# A nanobody at the surface of the Cyn operon transcriptional activator

The starting design is a 112-residue nanobody that sits against a mostly helical patch of the Cyn operon transcriptional activator from Pseudomonadota. The structures and binding effects described here are plausible, but all are predictions and none is a measurement. Residues are numbered sequentially along each chain, without an antibody numbering scheme.

Target: MERLKRMSVFAKVVELGSFTAAARQLQMSVSSISQTVAKLEDDLQVKLLNRSTRSLGLTEAGKIYYQGCRRMLYEAPGGA

Starting nanobody: EVQLVESGGGLVQAGGSLRLSCVASGIIIERNVMAWYRQPPGNERDWVATIVGSRTLYADSVKGRFTVSRDNAKNTLYLQMNSLEPEDTATYYCWDTLNNIWGQGTLVTVSS

Here is the predicted structure of the unmutated complex.
């Protein structure tokens, strides 16, 4: 349950390209969004996002994980 | 149906080597974030390694001794374990992080 919520938050950040935009849409604080993504990265032991003062980017792992999240959240069960 | 089947465990003397395999079905391991964990007797599962895309990451306790890899054609994840120590004794599990599916585990016992 908590895991699927974290995956959904991460997916929204990626879709909107912004922690601030995701925070607005999900009615969460930016701090809460950031902590949720950090917890997910900690559970996986890999960084999914590169953050800089100017932009938000996906790592290679982030791209792969995002595509997987989309399949699980929006697609048929059984994966691929 | 997602299934993960680990194999390759056994008894080995300290300083020895083993290669563990995890054969996956129902997923494409190349498209997932996959991990190895281990559970020493009487303890909780500890992270060993993660593989995703071209990245491999390792726990400090195994760096330089263990190597994770995959064979995409066989949809199989490997853990090469060298310079084994008695502290490496554990049941080793592969983990599909997206579906939250664990294999049954394979026991590695390292004797002194």
């Amino acid at each position: 349950m908590e895991r699927l919520k974290r995956m959904s938050v991460f997916a929204k950040v990626v879709e909107l390209g912004s922690f601030t935009a995701a925070a607005r849409q999900l009615q969460m604080s930016v701090s809460s969004i950031s902590q949720t993504v950090a917890k997910l990265e900690d559970d996986l032991q890999v960084k999914l996002l590169n953050r800089s003062t100017r932009s938000l980017g996906l790592t290679e792992a982030g791209k792969i994980y995002y595509q997987g999240c989309r399949r699980m959240l929006y697609e048929a069960p059984g994966g691929a | 149906e997602v299934q993960l089947v680990e194999s390759g465990g056994g008894l080995v003397q300290a300083g020895g080597s083993l290669r563990l395999s995890c054969v996956a079905s129902g997923i494409i391991i190349e498209r997932n974030v996959m991990a190895w964990y281990r559970q020493p007797p009487g303890n909780e599962r500890d992270w060993v390694a993660t593989i995703v895309g071209s990245r491999t990451l390792y726990a400090d306790s195994v760096k330089g001794r263990f190597t994770v890899s995959r064979d995409n054609a066989k949809n199989t994840l490997y853990l090469q374990m060298n310079s084994l120590e008695p502290e490496d004794t554990a049941t080793y599990y592969c983990w599909d992080t997206l579906n939250n599916i664990w294999g049954q585990g394979t026991l590695v016992t390292v004797s002194s």

CDR3 rests Trp95 and Asn100 against target Arg3, with Thr97 at target Arg3 and Leu44, and Leu98 on target Tyr65 and Gly68. CDR2 runs from target Leu44 and Val46 to Glu60, with binder Val52 lying on target Ala61 and Ile64. CDR1 reaches target Tyr65, Arg71 and Ala80, and framework Trp47 leans on target Gln45. Each trial makes one substitution in the parent sequence, meaning the best design so far.

## The three CDRs across the site

Trial 1 is p.Leu98Tyr, at the CDR3 leucine lying on target Tyr65 and Gly68. The substitution is predicted to leave the nanobody a weaker binder. The variant has no reliable pose, so the cause is uncertain. A glycine leaves a shallow hollow on a helix, and a long, rigid ring may fit it less well than leucine.

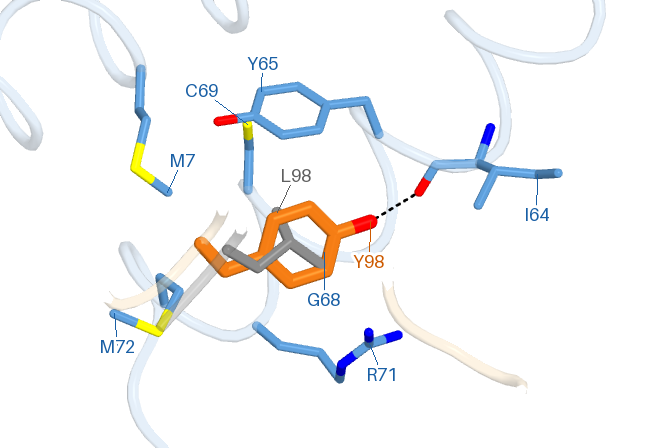
The p.Leu98Tyr substitution near target Tyr65 and Gly68, with the old side chain in gray, the new one in orange and target residues in blue. Only one of the repeated predictions is pictured each time, with dashes for its possible hydrogen bonds; the text follows the consensus of the predictions, so the two can differ.

Trial 2, p.Arg31Lys, changes a CDR1 residue whose backbone hydrogen-bonds to target Arg71. The nanobody bearing it is expected to engage the target about as tightly as the parent sequence does. Lysine keeps the backbone bond, which suggests that one long, flexible, positive side chain can stand in for another here.

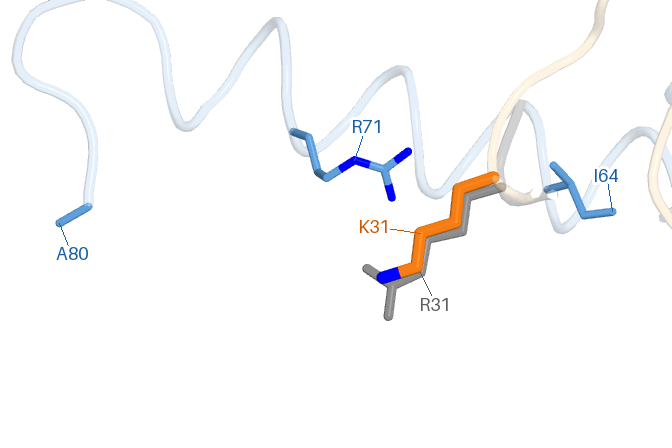
Binder p.Arg31Lys with target Ile64, Arg71 and Ala80.

In trial 3, p.Thr50Ser alters the CDR2 threonine that hydrogen-bonds to the backbone of target Leu44. When modeled, it appears to impair binding severely. No dependable pose emerges, although serine still has a hydroxyl. Threonine's methyl group may hold that hydroxyl in the orientation the bond needs.

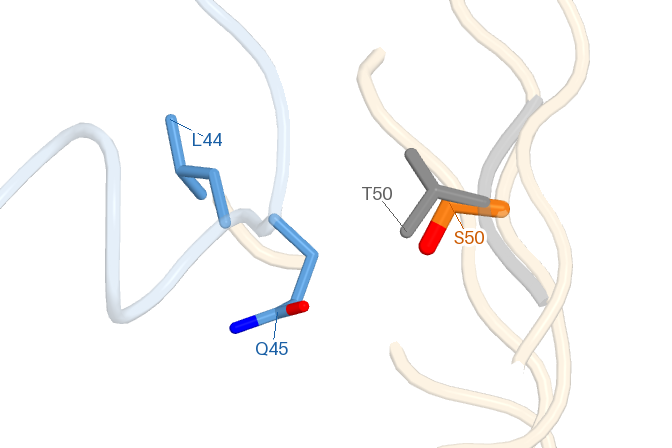
Binder p.Thr50Ser, laid onto the earlier design's pose, with target Leu44 and Gln45.

Trial 4 is p.Thr97Lys. This CDR3 threonine bonds through its backbone to target Arg3 and rests against target Leu44. The substitution makes predicted binding weaker. The variant cannot be placed with confidence, but a long, positive side chain may be awkward in a confined spot beside an arginine.

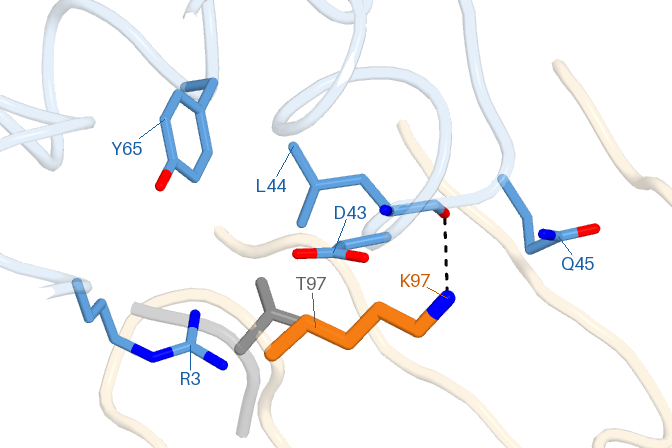
Binder p.Thr97Lys with target Arg3, Asp43 and Leu44.

## CDR2 beside Glu60 and Val46

Trial 5, p.Arg55His, replaces a CDR2 arginine that only grazes target Glu60. It is predicted to leave the nanobody a much weaker binder. The pose becomes uncertain, and the arginine's faint contact does not explain so large a loss.

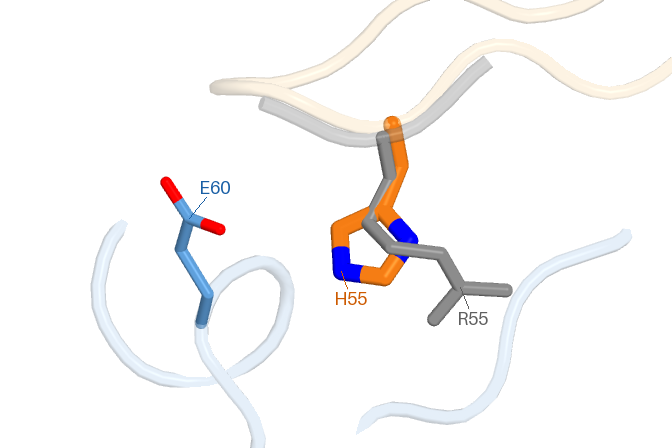
Binder p.Arg55His with target Glu60.

Trial 6 puts p.Arg55Lys at the same position on the fringe of target Glu60. This nanobody is computed to hold the target about as tightly as the parent sequence does. Lysine also just brushes Glu60, so neither positive residue seems to form a firm salt bridge with it.

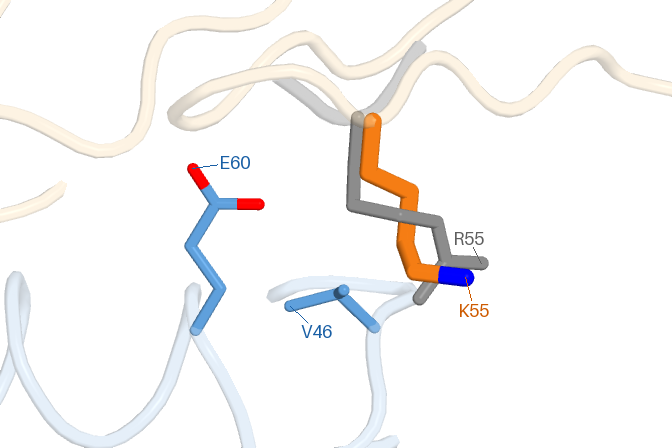
Binder p.Arg55Lys with target Val46 and Glu60.

Trial 7 is p.Leu57Ser, at a CDR2 leucine resting on target Val46. In the model, it appears to enhance binding. Ser57 gives up the hydrophobic contact and hydrogen-bonds to the backbone of target Gln45. Loops often expose backbone groups that a helix would pair internally, and satisfying one is probably worth more here than covering the valine. Ser57 joins the parent sequence, the first substitution to be kept.

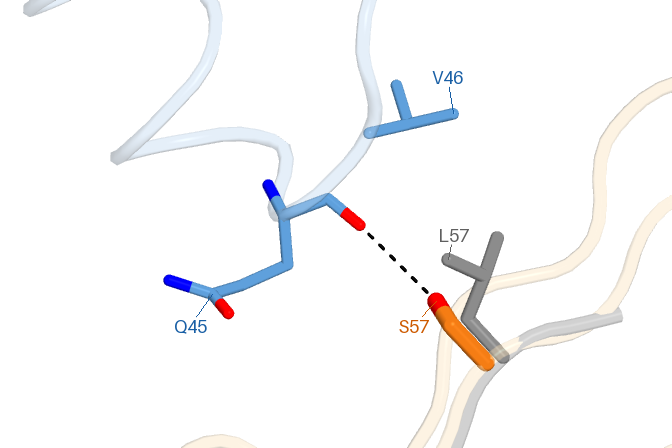
Binder p.Leu57Ser with target Gln45 and Val46.

Trial 8, p.Ser54Thr, changes a CDR2 serine that hydrogen-bonds to target Glu60 through both backbone and side chain. It makes computed binding essentially no different. Threonine preserves the bonds and also nestles against Glu60. The hydrogen bonds appear to matter more than the added packing, and Ser54 stays.

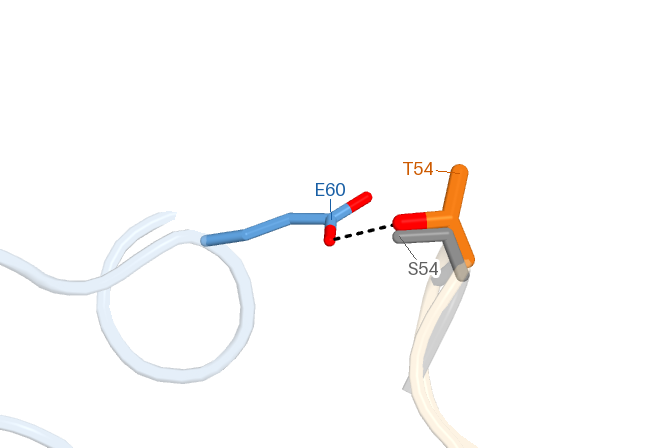
Binder p.Ser54Thr with target Glu60.

## Around Arg3, Glu60 and Arg71

Trial 9 repeats p.Thr97Lys, now with Ser57 in place and Thr97 still contacting target Arg3 and Leu44. The substitution again leaves the nanobody a weaker binder in the prediction. This time there is a pose to inspect: lysine touches Leu44 and bonds to the backbone of target Asp43, but the backbone bond to Arg3 is gone. Binder Val33 also leaves target Tyr65, and binder Trp95 leaves Arg3. Accommodating the long side chain seems to cost more than its new hydrogen bond returns.

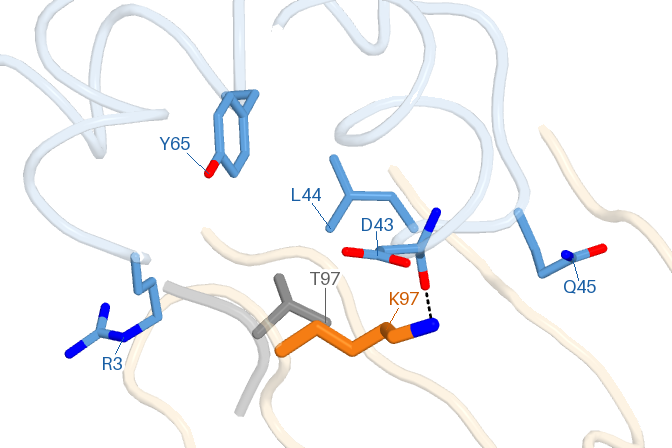
Binder p.Thr97Lys with target Arg3, Asp43, Leu44 and Tyr65.

Trial 10 is p.Arg55Tyr, at the arginine that skims target Glu60. The nanobody bearing it is predicted to engage the target about as tightly as the parent sequence does. Tyrosine lies against target Val46 instead, for no net gain. Since a neutral ring is tolerated, neither lost charge nor ring bulk alone accounts for the earlier histidine result.

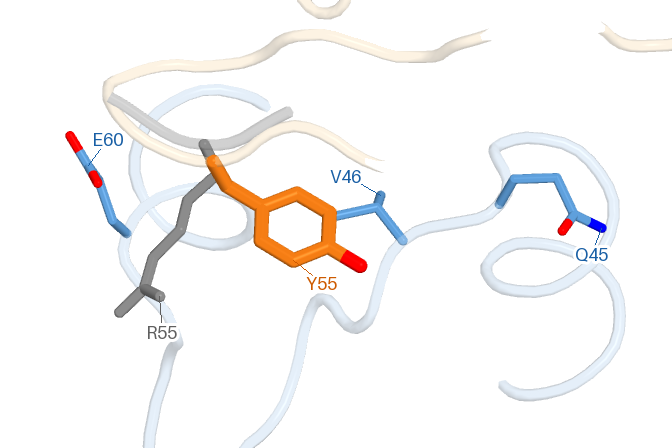
Binder p.Arg55Tyr with target Gln45, Val46 and Glu60.

Trial 11, p.Arg31Tyr, returns to the CDR1 residue whose backbone bonds to target Arg71. The modeled substitution appears to impair binding. That bond disappears, and tyrosine makes only glancing contact with target Ile64. A backbone bond can still depend on its side chain: arginine and lysine both support this one, whereas the ring may shift the loop.

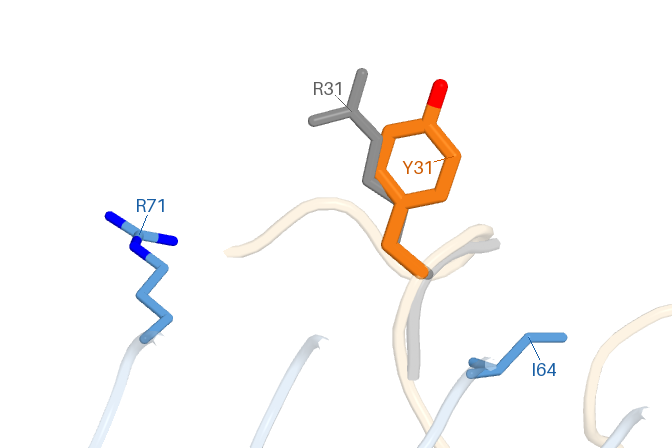
Binder p.Arg31Tyr with target Ile64 and Arg71.

## CDR3 between Arg3 and the Tyr65 helix

Trial 12 is p.Leu98Glu. In the current parent sequence, this leucine contacts target Tyr65, Gly68, Cys69 and Met72. The substitution makes predicted binding far weaker. No trustworthy pose is found, but pressing a carboxylate onto this largely nonpolar patch would probably strip away its water with little compensation.

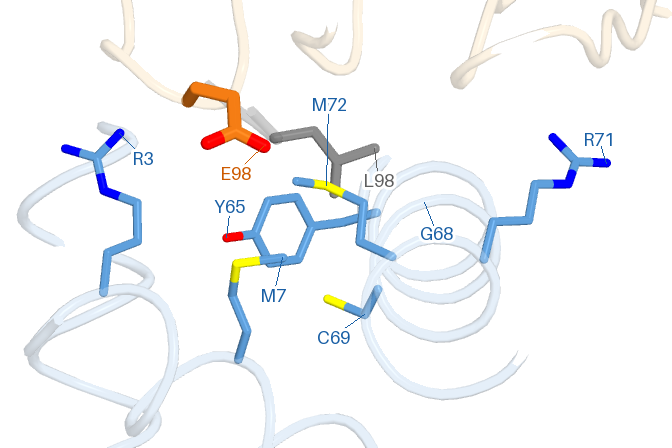
Binder p.Leu98Glu with target Tyr65, Gly68, Cys69 and Met72.

In trial 13, p.Trp95Ala removes the CDR3 indole ring that lies against target Arg3. It is expected to leave the nanobody a much weaker binder. Alanine has no lasting contact with the target. Binder Thr97 also loses target Leu44 and binder Asn100 loses Arg3, although binder Asn32 gains a hydrogen bond to target Arg71. The tryptophan likely braces CDR3 as well as offering a broad surface to the target.

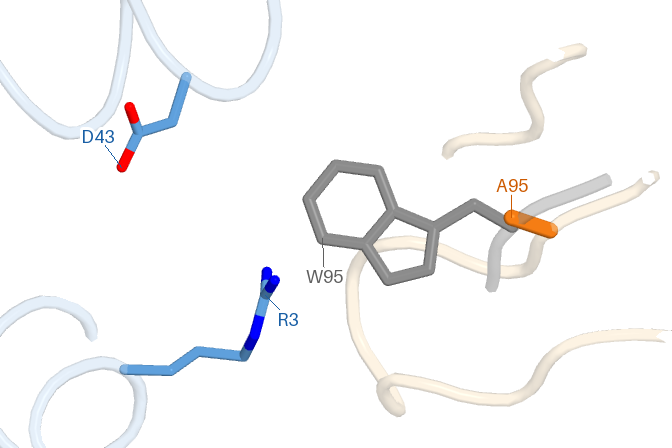
Binder p.Trp95Ala with target Arg3 and Asp43.

Trial 14, p.Thr97Leu, again changes the threonine between target Arg3 and Leu44. This nanobody is modeled as engaging the target far less tightly than the parent sequence does. Its placement is unreliable. Leucine is uncharged, so this result and those for lysine together point to limited room at position 97.

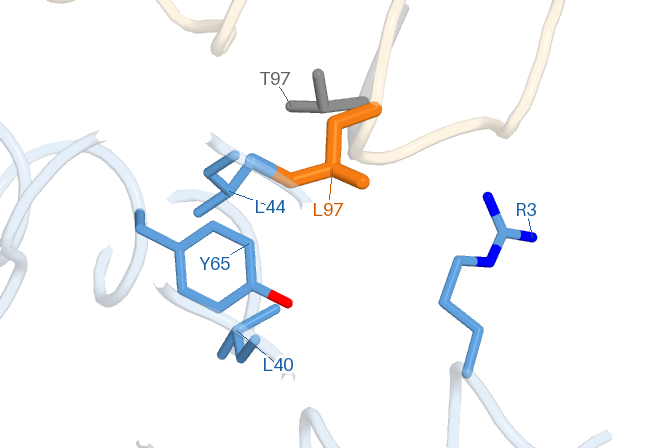
Binder p.Thr97Leu with target Arg3, Leu40, Leu44 and Tyr65.

Trial 15 is p.Leu98Met, at the leucine covering target Tyr65, Gly68, Cys69 and Met72. In the model, it appears to leave binding largely unaffected. Methionine keeps Tyr65, Gly68 and Cys69 but not Met72. A flexible, nonpolar side chain of similar size seems to do the same job, and Leu98 is retained.

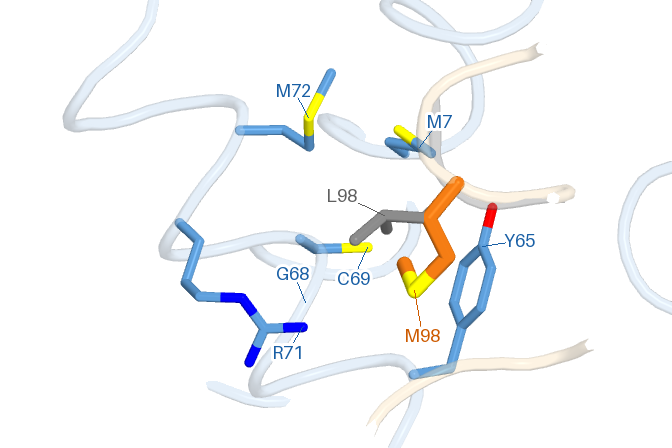
Binder p.Leu98Met with target Tyr65, Gly68, Cys69 and Met72.

Trial 16, p.Thr97Ser, takes a methyl group from the residue that bonds to target Arg3 and touches target Leu44. It makes predicted binding stronger. Serine keeps the backbone bond to Arg3 and gives up Leu44, which binder Val33 and Trp95 now contact. The smaller residue probably lets these hydrophobic neighbors close around the leucine, consistent with the losses seen for larger side chains. Ser97 enters the parent sequence alongside Ser57.

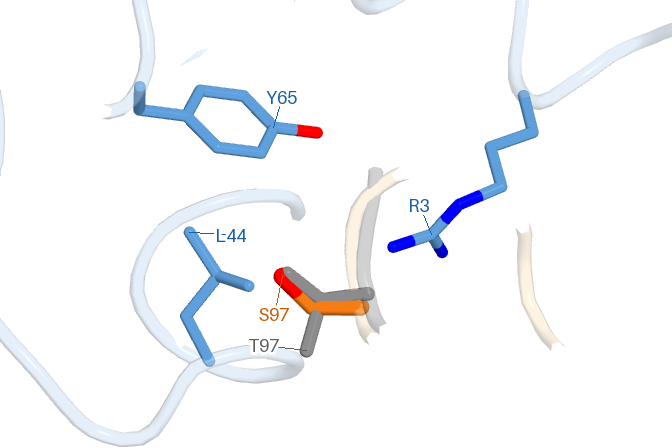
Binder p.Thr97Ser with target Arg3, Leu44 and Tyr65.

Trial 17 is p.Leu98Thr, with the leucine now resting on target Met7, Tyr65, Gly68 and Met72. The substitution is computed to leave the nanobody a weaker binder. Threonine reaches only Gly68, and a new hydrogen bond from binder Asn32 to target Arg71 does not make up the difference. It is probably too short and polar for a patch that leucine and methionine can span.

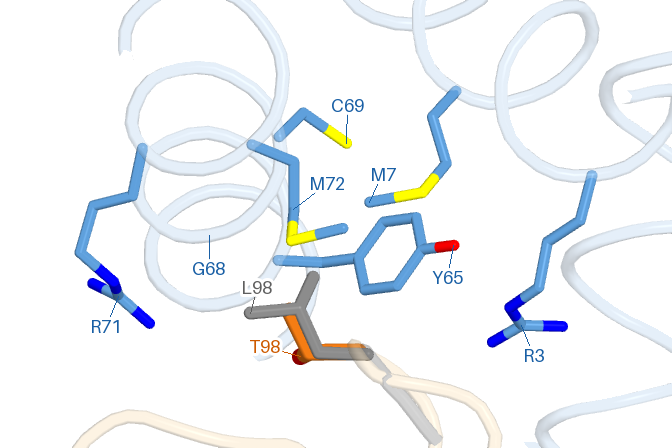
Binder p.Leu98Thr with target Met7, Tyr65, Gly68 and Met72.

## The CDR2 turn at Glu60

Trial 18, p.Arg55Thr, revisits the arginine in marginal contact with target Glu60. The nanobody bearing it is predicted to engage the target more tightly than the parent sequence does. Thr55 hydrogen-bonds to Glu60 through both backbone and side chain, as neighboring Ser54 does. A short hydroxyl-bearing residue seems to put its donors where the carboxylate can use them, which arginine, lysine and tyrosine do not. Thr55 is kept.

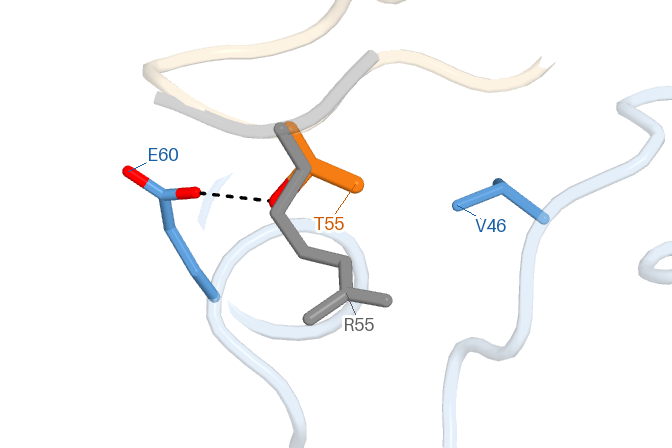
Binder p.Arg55Thr with target Val46 and Glu60.

## The assembled interface

The best design overall carries p.Arg55Thr, p.Leu57Ser and p.Thr97Ser. Its predicted binding is far better than that of the starting design, and its interface is modeled with confidence. In this complex, framework Tyr37 also hydrogen-bonds to the backbone of target Asp43, and the backbone of binder Leu98 bonds to target Arg3.

Final nanobody: EVQLVESGGGLVQAGGSLRLSCVASGIIIERNVMAWYRQPPGNERDWVATIVGSTTSYADSVKGRFTVSRDNAKNTLYLQMNSLEPEDTATYYCWDSLNNIWGQGTLVTVSS

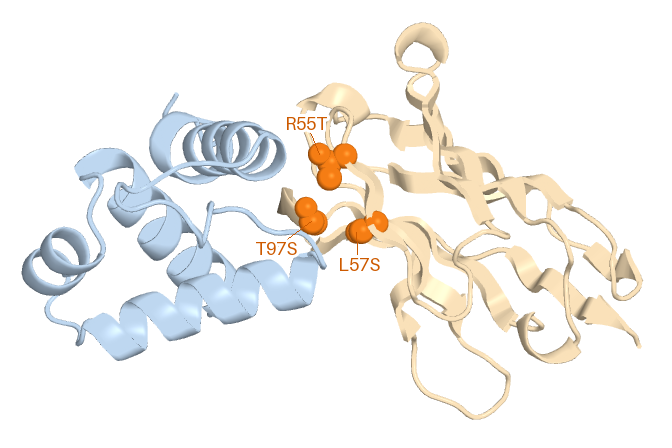
The whole final complex, with the target in pale blue, the binder in pale orange and the side chains that differ from the start as orange spheres.

## What this target asks of a binder

The predictions favor a hydrophobic center bordered by short hydrogen-bonding residues. Binder position 98 does best with leucine or methionine against target Tyr65 and Gly68, while tyrosine, threonine and especially glutamate are best avoided. Position 95 favors its large tryptophan, which ends up beside binder Val33 on target Leu44. Position 97 favors a small serine, with its backbone bonded to target Arg3, and has little apparent room for lysine or leucine.

Along CDR2, the models favor threonine at 50 and serine at 57 for the backbone of target Leu44 and Gln45. Target Glu60 is best met by serine or threonine at 54 and threonine at 55, where long positive side chains achieve less and histidine fares badly. In CDR1, arginine or lysine at 31 preserves the backbone bond to target Arg71, whereas tyrosine does not.

Even conservative substitutions need to be judged by their setting: changing threonine to serine improves predicted binding at position 97 and greatly weakens it at position 50.